# Antibody replacements against UPF0235 protein A2V83_08470

The target, bacterial UPF0235 protein A2V83_08470: MTDEGGFLRETREGVLLTVHVQPRASRDEIAGLHGDALKIRLKALPASGEANAALLRFLSKRLKTPLAAISMRSGASSRRKTVLVLGIKPEEVRARLQGSSSVNG

The starting antibody Fv: VH: DVQLQESGPSLVKPSQTLSLTCSVTGDSSTIYLLSWIRKFPGNRLEYMGYVEDEGDTYYNPSLKSRISITRDTSKNQYYLDLNSVTTEDTATYYCANSDYDYWGQGTLVTVSA VL: DIVLTQSPATLSVTPGNSVSLSCRASQSVSSYLHWYQQKSHESPRLLIKYASTLASGIPSRFSGSGSGTDFTLSINSVETEDFGMYFCQQIFNLPHTFGGGTKLEIK

The site is mostly loop: target Pro23 and Arg24, Leu45 to Ser48, and Ala76 to Arg79, joined by the helical Gly49, Glu50, Asn52 and Ala53. Numbering is sequential along each chain.

Nothing here is measured in a lab: both the structures and the outcomes are computed. Each round makes replacements in the reference, meaning the best design so far.

## Heavy-chain Leu33→Ile and Glu54→Gln

What comes of isoleucine in CDR-H1 and glutamine in CDR-H2?

Predicted binding is greatly improved, and the pair joins the reference. Heavy-chain Leu33 rests against target Ala47, while Ile33, branching nearer its backbone, also reaches Pro46. Heavy-chain position 54 only grazes target Arg79 either way. Better packing is a plausible cause, though the replacements are not tested separately.

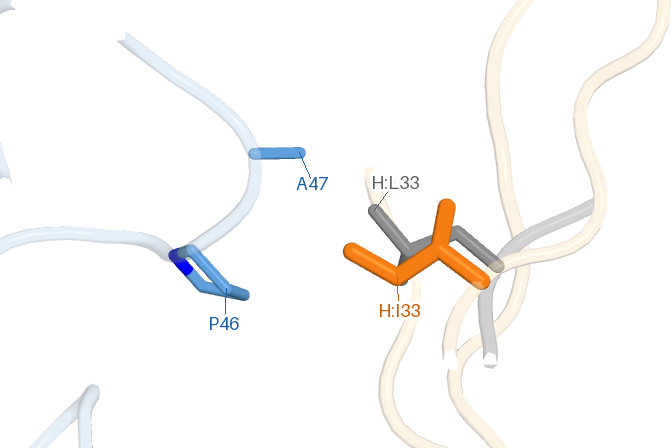
Heavy-chain Leu33→Ile beside target Pro46 and Ala47, with the old side chain gray, the new one orange and the target blue. In every panel, a dashed line is a polar contact in that particular model; a bond that most other predictions lack is treated as absent in the text.

## Heavy-chain Tyr32→Gly and light-chain Tyr32→Gly

What if a tyrosine in each chain's first CDR becomes glycine?

The modelled interface deteriorates sharply, leaving no reliable pose. In the reference, the heavy-chain ring lies against target Pro46, Ser78 and Arg79. The light-chain tyrosine covers target Gly49 and Asn52, hydrogen-bonding to the latter. Glycine has no side chain to fill either role.

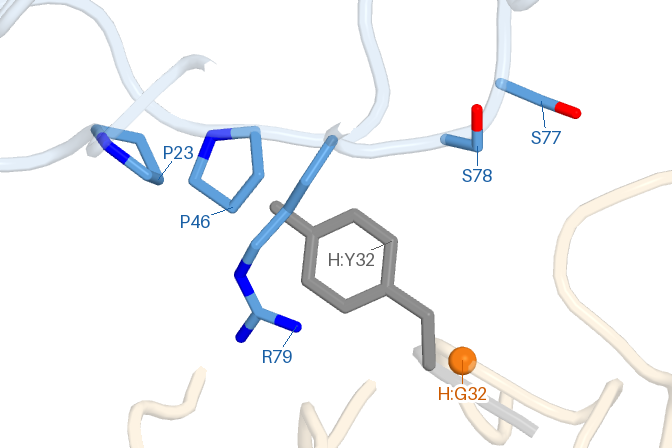
Heavy-chain Tyr32→Gly, overlaid on the reference pose near target Pro46, Ser78 and Arg79.

## Light-chain Ile91→Phe and Leu94→Gly

How does CDR-L3 fare with one side chain enlarged and another removed?

It comes out far behind in the prediction, with its placement uncertain. Light-chain Ile91 normally makes a backbone hydrogen bond to target Gly49, and light-chain Leu94 touches target Leu45. The ring may crowd the loop, or glycine may cost it hydrophobic contact and rigidity.

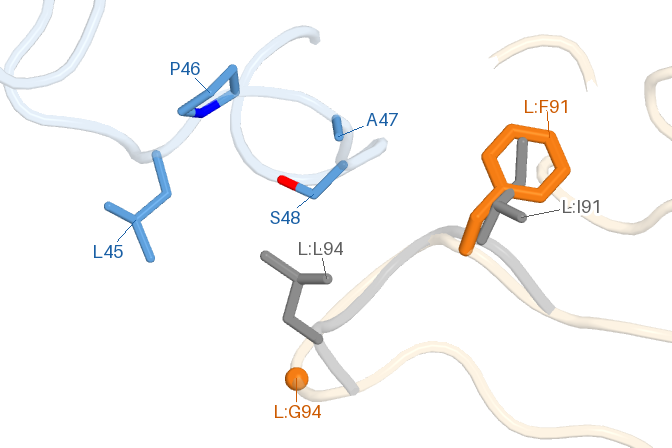
Light-chain Ile91→Phe and Leu94→Gly, overlaid on the reference pose near target Leu45 to Ser48.

## Heavy-chain Tyr32→His

Can histidine stand in for the CDR-H1 tyrosine?

The calculation strongly disfavors it and finds no dependable pose. This lone replacement shows the position's sensitivity: a smaller, more polar ring apparently cannot reproduce tyrosine's fit against target Pro46, Ser78 and Arg79.

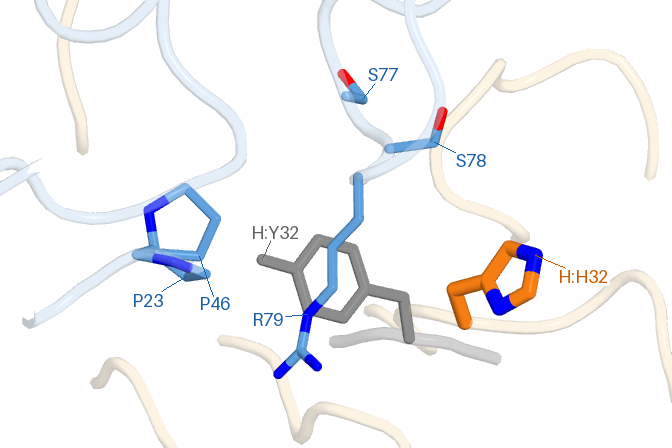
Heavy-chain Tyr32→His near target Pro46, Ser78 and Arg79.

## Heavy-chain Tyr32→Lys and Asp99→Asn

What does a more positive pair in CDR-H1 and CDR-H3 do?

Predicted binding is greatly reduced, and the docking becomes uncertain. Lysine would put positive charge where the ring meets target Arg79, while asparagine could alter the hydrogen bond from heavy-chain Asp99 to target Ser77. Either may contribute.

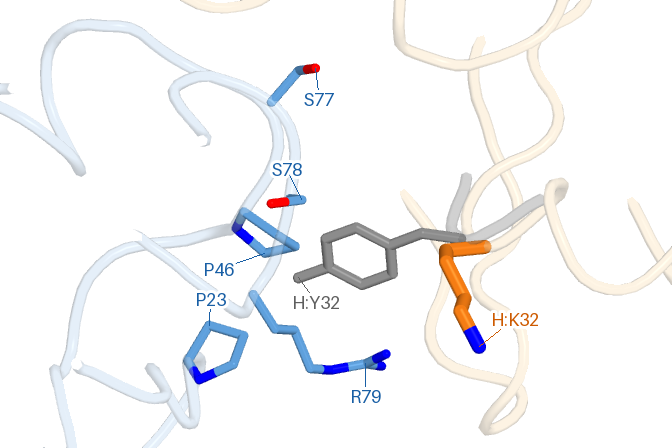
Heavy-chain Tyr32→Lys, overlaid on the reference pose near target Pro46 and Ser77 to Arg79.

## Light-chain Phe92→Gly and Asn93→Ser

What happens when these CDR-L3 neighbors shrink?

The design falls far behind in the prediction, without a trustworthy pose. Light-chain Phe92 holds target Gly49 and Glu50 through packing and backbone hydrogen bonds, and light-chain Asn93 leans on that glutamate. Glycine removes the ring and may loosen the backbone, but its effect cannot be separated from serine's.

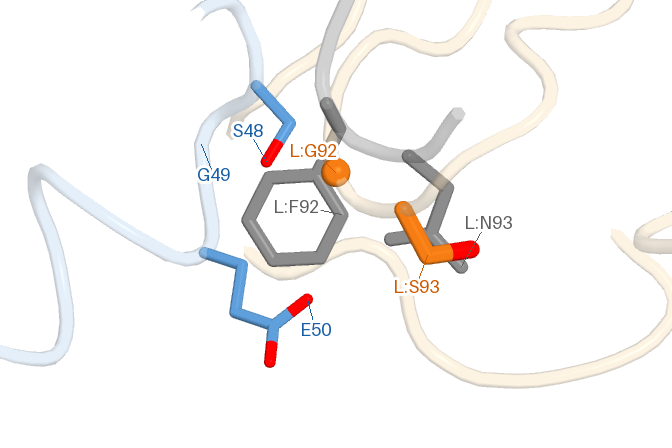
Light-chain Phe92→Gly and Asn93→Ser beside target Ser48, Gly49 and Glu50.

## Heavy-chain Tyr32→Asp and Ile33→His

Does a more polar CDR-H1 suit the site?

The modelled interface deteriorates severely, and no clear pose emerges. The reference residues together cover target Pro46, Ala47, Ser78 and Arg79. Aspartate could in principle pair with the arginine, but nonpolar packing seems to matter more here.

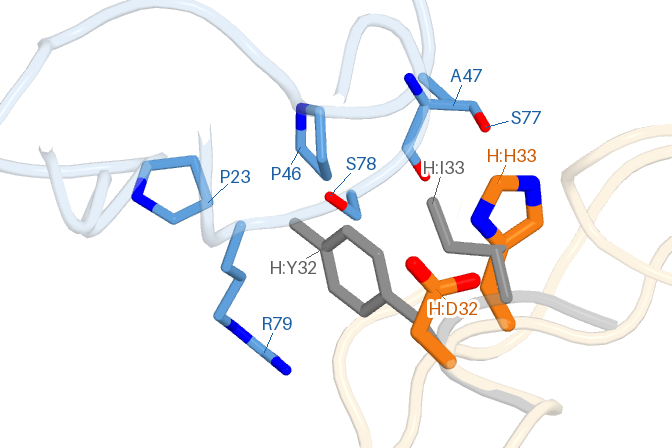
Heavy-chain Tyr32→Asp and Ile33→His, overlaid on the reference pose near target Pro46, Ala47 and Arg79.

## Heavy-chain Tyr32→Lys

How does the CDR-H1 lysine fare alone?

Predicted binding is reduced. Lysine keeps none of tyrosine's packing and finds no stable partner, and heavy-chain Asp53 loses its salt bridge to target Arg79. The drop is milder than with heavy-chain Asp99→Asn included, suggesting that the aspartate contributes too.

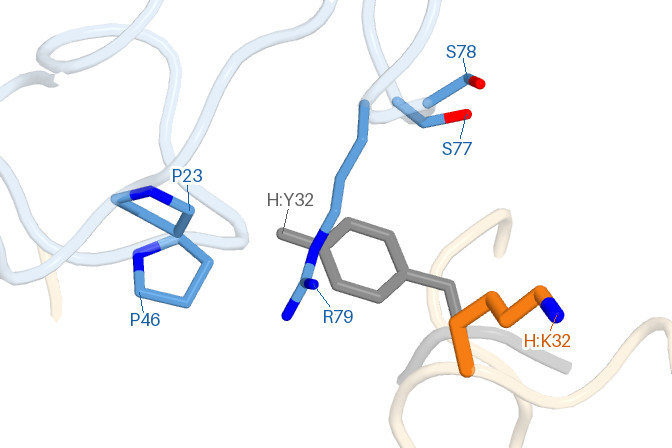
Heavy-chain Tyr32→Lys near target Pro46, Ser78 and Arg79.

## Light-chain Tyr32→Arg

What does arginine do in CDR-L1?

It is strongly disfavored by the calculation, which cannot place the antibody reliably. Arginine can donate hydrogen bonds, but its flexible, charged side chain is probably a poor substitute for a ring lying against target Gly49 and Asn52.

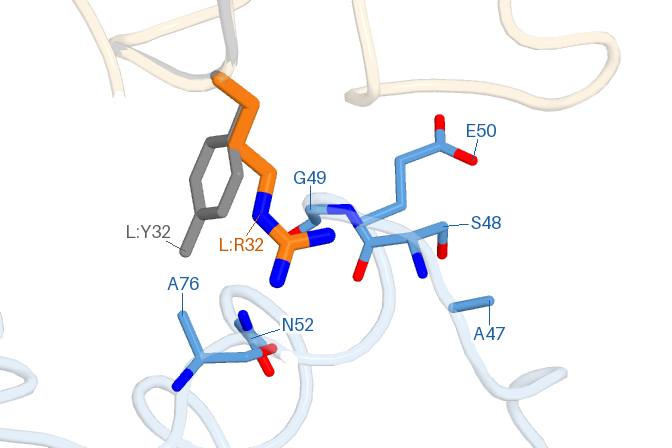
Light-chain Tyr32→Arg, overlaid on the reference pose near target Gly49 and Asn52.

## Heavy-chain Glu52→Met and light-chain Tyr32→Arg

And if that arginine comes with methionine in CDR-H2?

Predicted binding is again far below the reference, with the pose unresolved. Heavy-chain Glu52 touches target Pro46 and forms a salt bridge with Arg24, which methionine cannot make. Since the arginine alone causes a large drop, methionine's own effect is unknown.

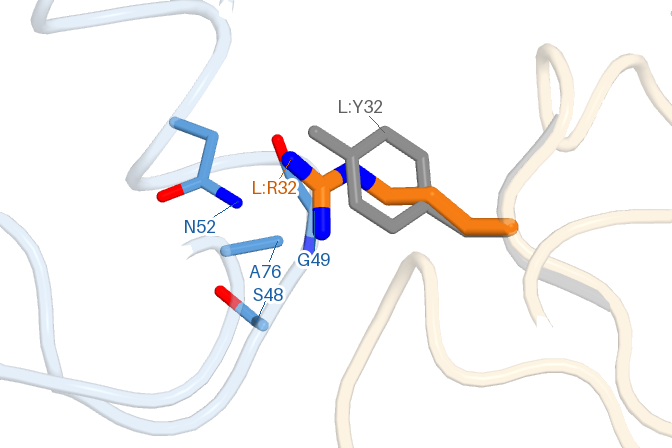
Light-chain Tyr32→Arg, overlaid on the reference pose near target Ser48, Gly49, Asn52 and Ala76.

## Light-chain Ile91→Val and Asn93→Ser

What follows from trimming these CDR-L3 side chains?

The modelled interface improves, and both replacements enter the reference. Light-chain Val91 keeps the backbone bond to target Gly49. Light-chain Ser93 touches target Glu50, as asparagine does, and adds a hydrogen bond to it. That bond may explain the gain, although valine could share the credit. Meanwhile, heavy-chain Tyr32 loses contact with target Pro46.

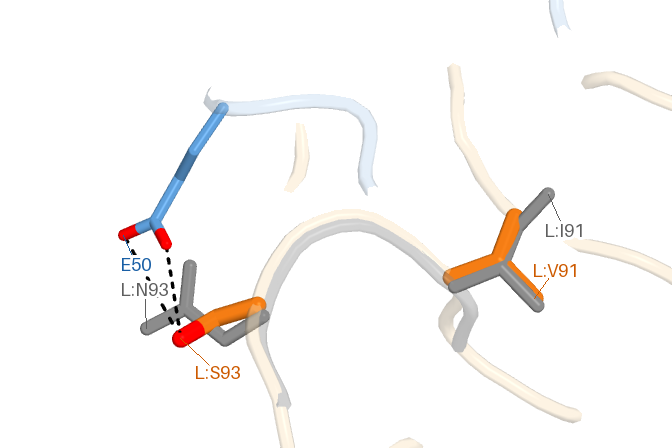
Light-chain Ile91→Val and Asn93→Ser with target Glu50.

## Light-chain Leu94→Tyr

How does tyrosine compare with leucine in CDR-L3?

It comes out ahead in the prediction and is carried forward. Tyrosine retains the packing against target Leu45 and Ser48 and adds hydrogen bonds to the backbone of Pro46 and Ala47. These appear to outweigh what heavy-chain residues give up: Ile33 and Tyr50 no longer touch target Ala47, and the tyrosine loses its bond to the target's Pro46 backbone. Heavy-chain Tyr58 gains contact with target Leu45.

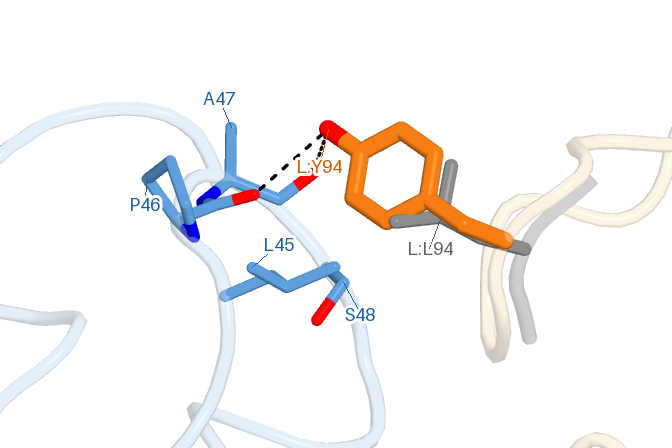
Light-chain Leu94→Tyr beside target Leu45 to Ser48.

## Light-chain Tyr50→Lys and Phe92→Tyr

What about lysine in CDR-L2 with an extra hydroxyl in CDR-L3?

Predicted binding is greatly reduced. Yet lysine still touches target Ala76, and tyrosine keeps phenylalanine's contacts with Gly49 and Glu50. Light-chain Ser93 loses its bond to target Glu50, while heavy-chain Glu52 gains a salt bridge to target Arg79. These shifts do not explain so large a drop.

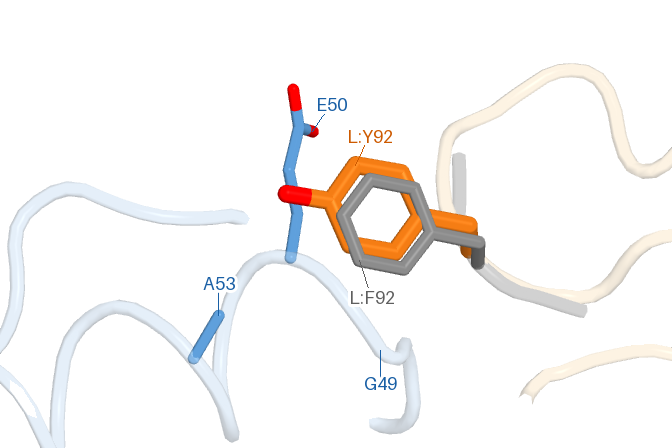
Light-chain Phe92→Tyr beside target Gly49, Glu50 and Ala53.

## Heavy-chain Gln54→Glu and light-chain Val91→Leu

What if glutamate returns to CDR-H2 while leucine enters CDR-L3?

The pair is disfavored by the calculation, even though glutamate turns a glancing contact with target Arg79 into a salt bridge. Leucine preserves the backbone bond to target Gly49, but light-chain Ser93 loses its bond to target Glu50. The larger side chain may nudge the loop.

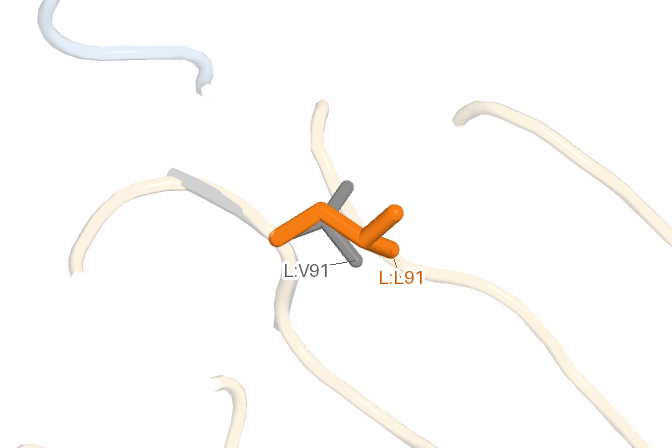
Light-chain Val91→Leu, with no target residue near enough to draw.

## Light-chain Tyr32→Asp

Does an acidic residue suit CDR-L1?

The modelled interface deteriorates greatly, with no convincing pose. Aspartate is probably too short to replace tyrosine against target Gly49 and Asn52. With both charges now disfavored here, loss of the ring is the likeliest common cause.

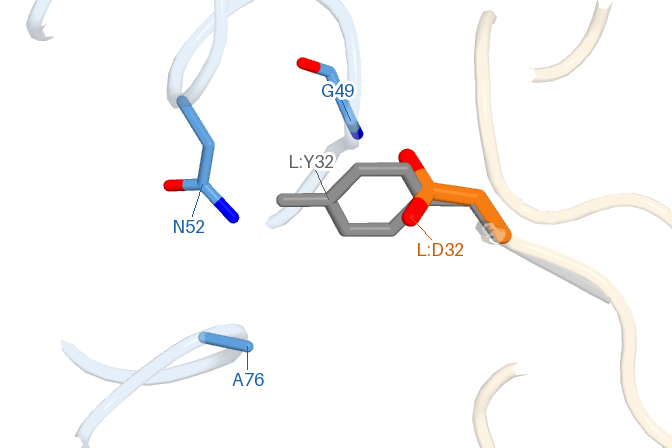
Light-chain Tyr32→Asp, overlaid on the reference pose near target Gly49, Asn52 and Ala76.

## Light-chain Phe92→Leu and Tyr94→Asp

How do leucine and aspartate serve in place of these CDR-L3 rings?

They come out far behind in the prediction, and the complex is poorly defined. Leucine may fit target Gly49 and Glu50 less well than a flat ring, and aspartate lacks tyrosine's reach along Leu45 to Ser48.

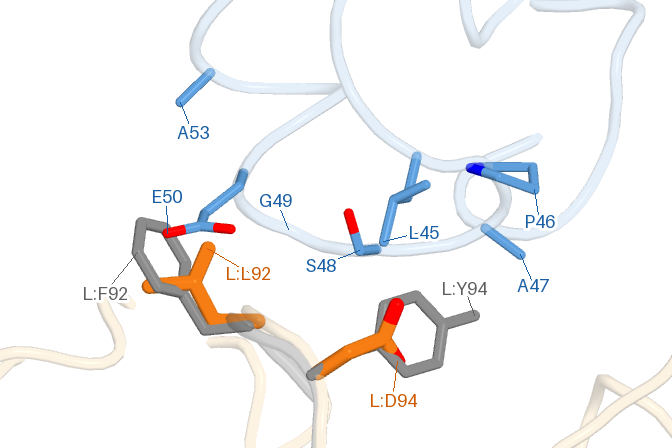
Light-chain Phe92→Leu and Tyr94→Asp, overlaid on the reference pose near target Leu45 to Glu50.

## Light-chain Ser93→Asn and Tyr94→His

What happens when asparagine returns to CDR-L3 beside a histidine?

Predicted binding is reduced. Asparagine touches target Glu50 without serine's hydrogen bond. Histidine keeps the contact with target Leu45 and the bond to Pro46, but misses Ser48 and the bond to Ala47. Each seems only a partial substitute.

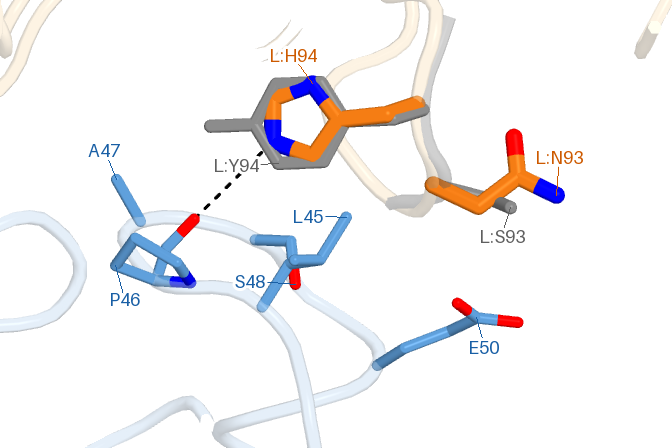
Light-chain Ser93→Asn and Tyr94→His near target Leu45 to Ser48 and Glu50.

## Light-chain Ser93→Gly and Tyr94→Phe

How do glycine and phenylalanine fare at the same positions?

The calculation strongly disfavors them. Phenylalanine still lies against target Leu45 and Ser48 but cannot bond to the backbone, and glycine hardly reaches Glu50. Heavy-chain Ile33 shifts from target Pro46 to Ala47, which heavy-chain Tyr32 now also touches. The missing hydroxyls probably matter, though their separate shares are unknown.

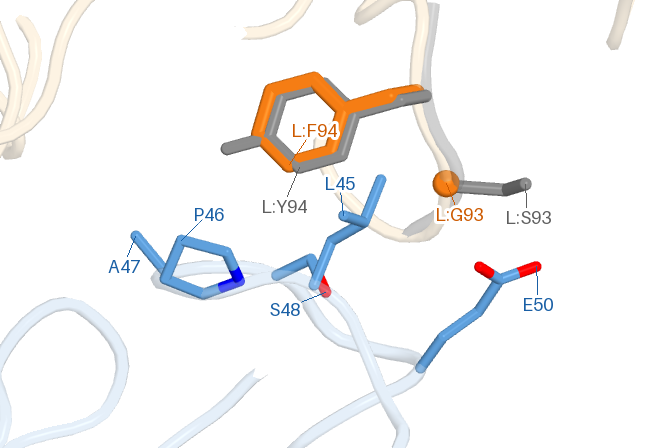
Light-chain Ser93→Gly and Tyr94→Phe near target Leu45 to Ser48 and Glu50.

## The final design

The best design carries heavy-chain Leu33→Ile and Glu54→Gln with light-chain Ile91→Val, Asn93→Ser and Leu94→Tyr. It comes out far ahead of the start in the prediction, with a confidently modelled interface.

Its sequence: VH: DVQLQESGPSLVKPSQTLSLTCSVTGDSSTIYILSWIRKFPGNRLEYMGYVEDQGDTYYNPSLKSRISITRDTSKNQYYLDLNSVTTEDTATYYCANSDYDYWGQGTLVTVSA VL: DIVLTQSPATLSVTPGNSVSLSCRASQSVSSYLHWYQQKSHESPRLLIKYASTLASGIPSRFSGSGSGTDFTLSINSVETEDFGMYFCQQVFSYPHTFGGGTKLEIK

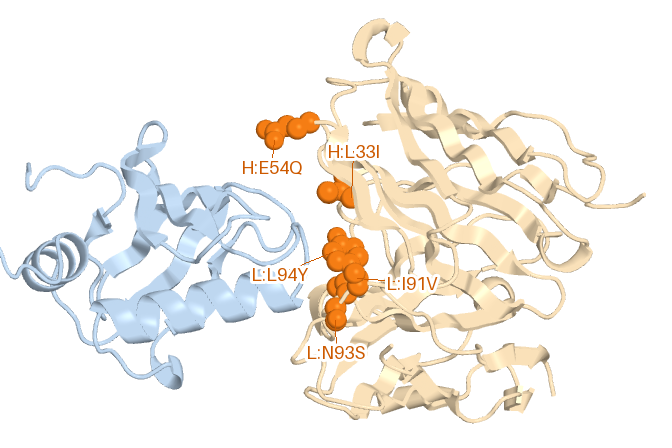
The final complex, with the target pale blue, the antibody pale orange and the changed side chains as orange spheres.

## What does this target want from a binder?

The predictions favor aromatic rings laid against the site: heavy-chain Tyr32 on target Ser78 and Arg79, light-chain Tyr32 on target Gly49 and Asn52, and, less directly tested, light-chain Phe92 on target Gly49 and Glu50.

In CDR-L3, they favor hydroxyls, with light-chain Tyr94 bonding to the target's Pro46 and Ala47 backbone and light-chain Ser93 to target Glu50. Compact, branched side chains appear to suit light-chain 91 and heavy-chain 33, although these positions, like light-chain 93, change only alongside others.

In the final model, heavy-chain Glu52 and Asp53 pair with target Arg24 and Arg79 respectively, and heavy-chain Asp99 bonds to target Ser77. An extra salt bridge does not guarantee a predicted gain. The calculation argues against charged or smaller residues at either chain's Tyr32, against glycine in the contacting loops, and against combinations that strip CDR-L3 of its hydrogen bonds.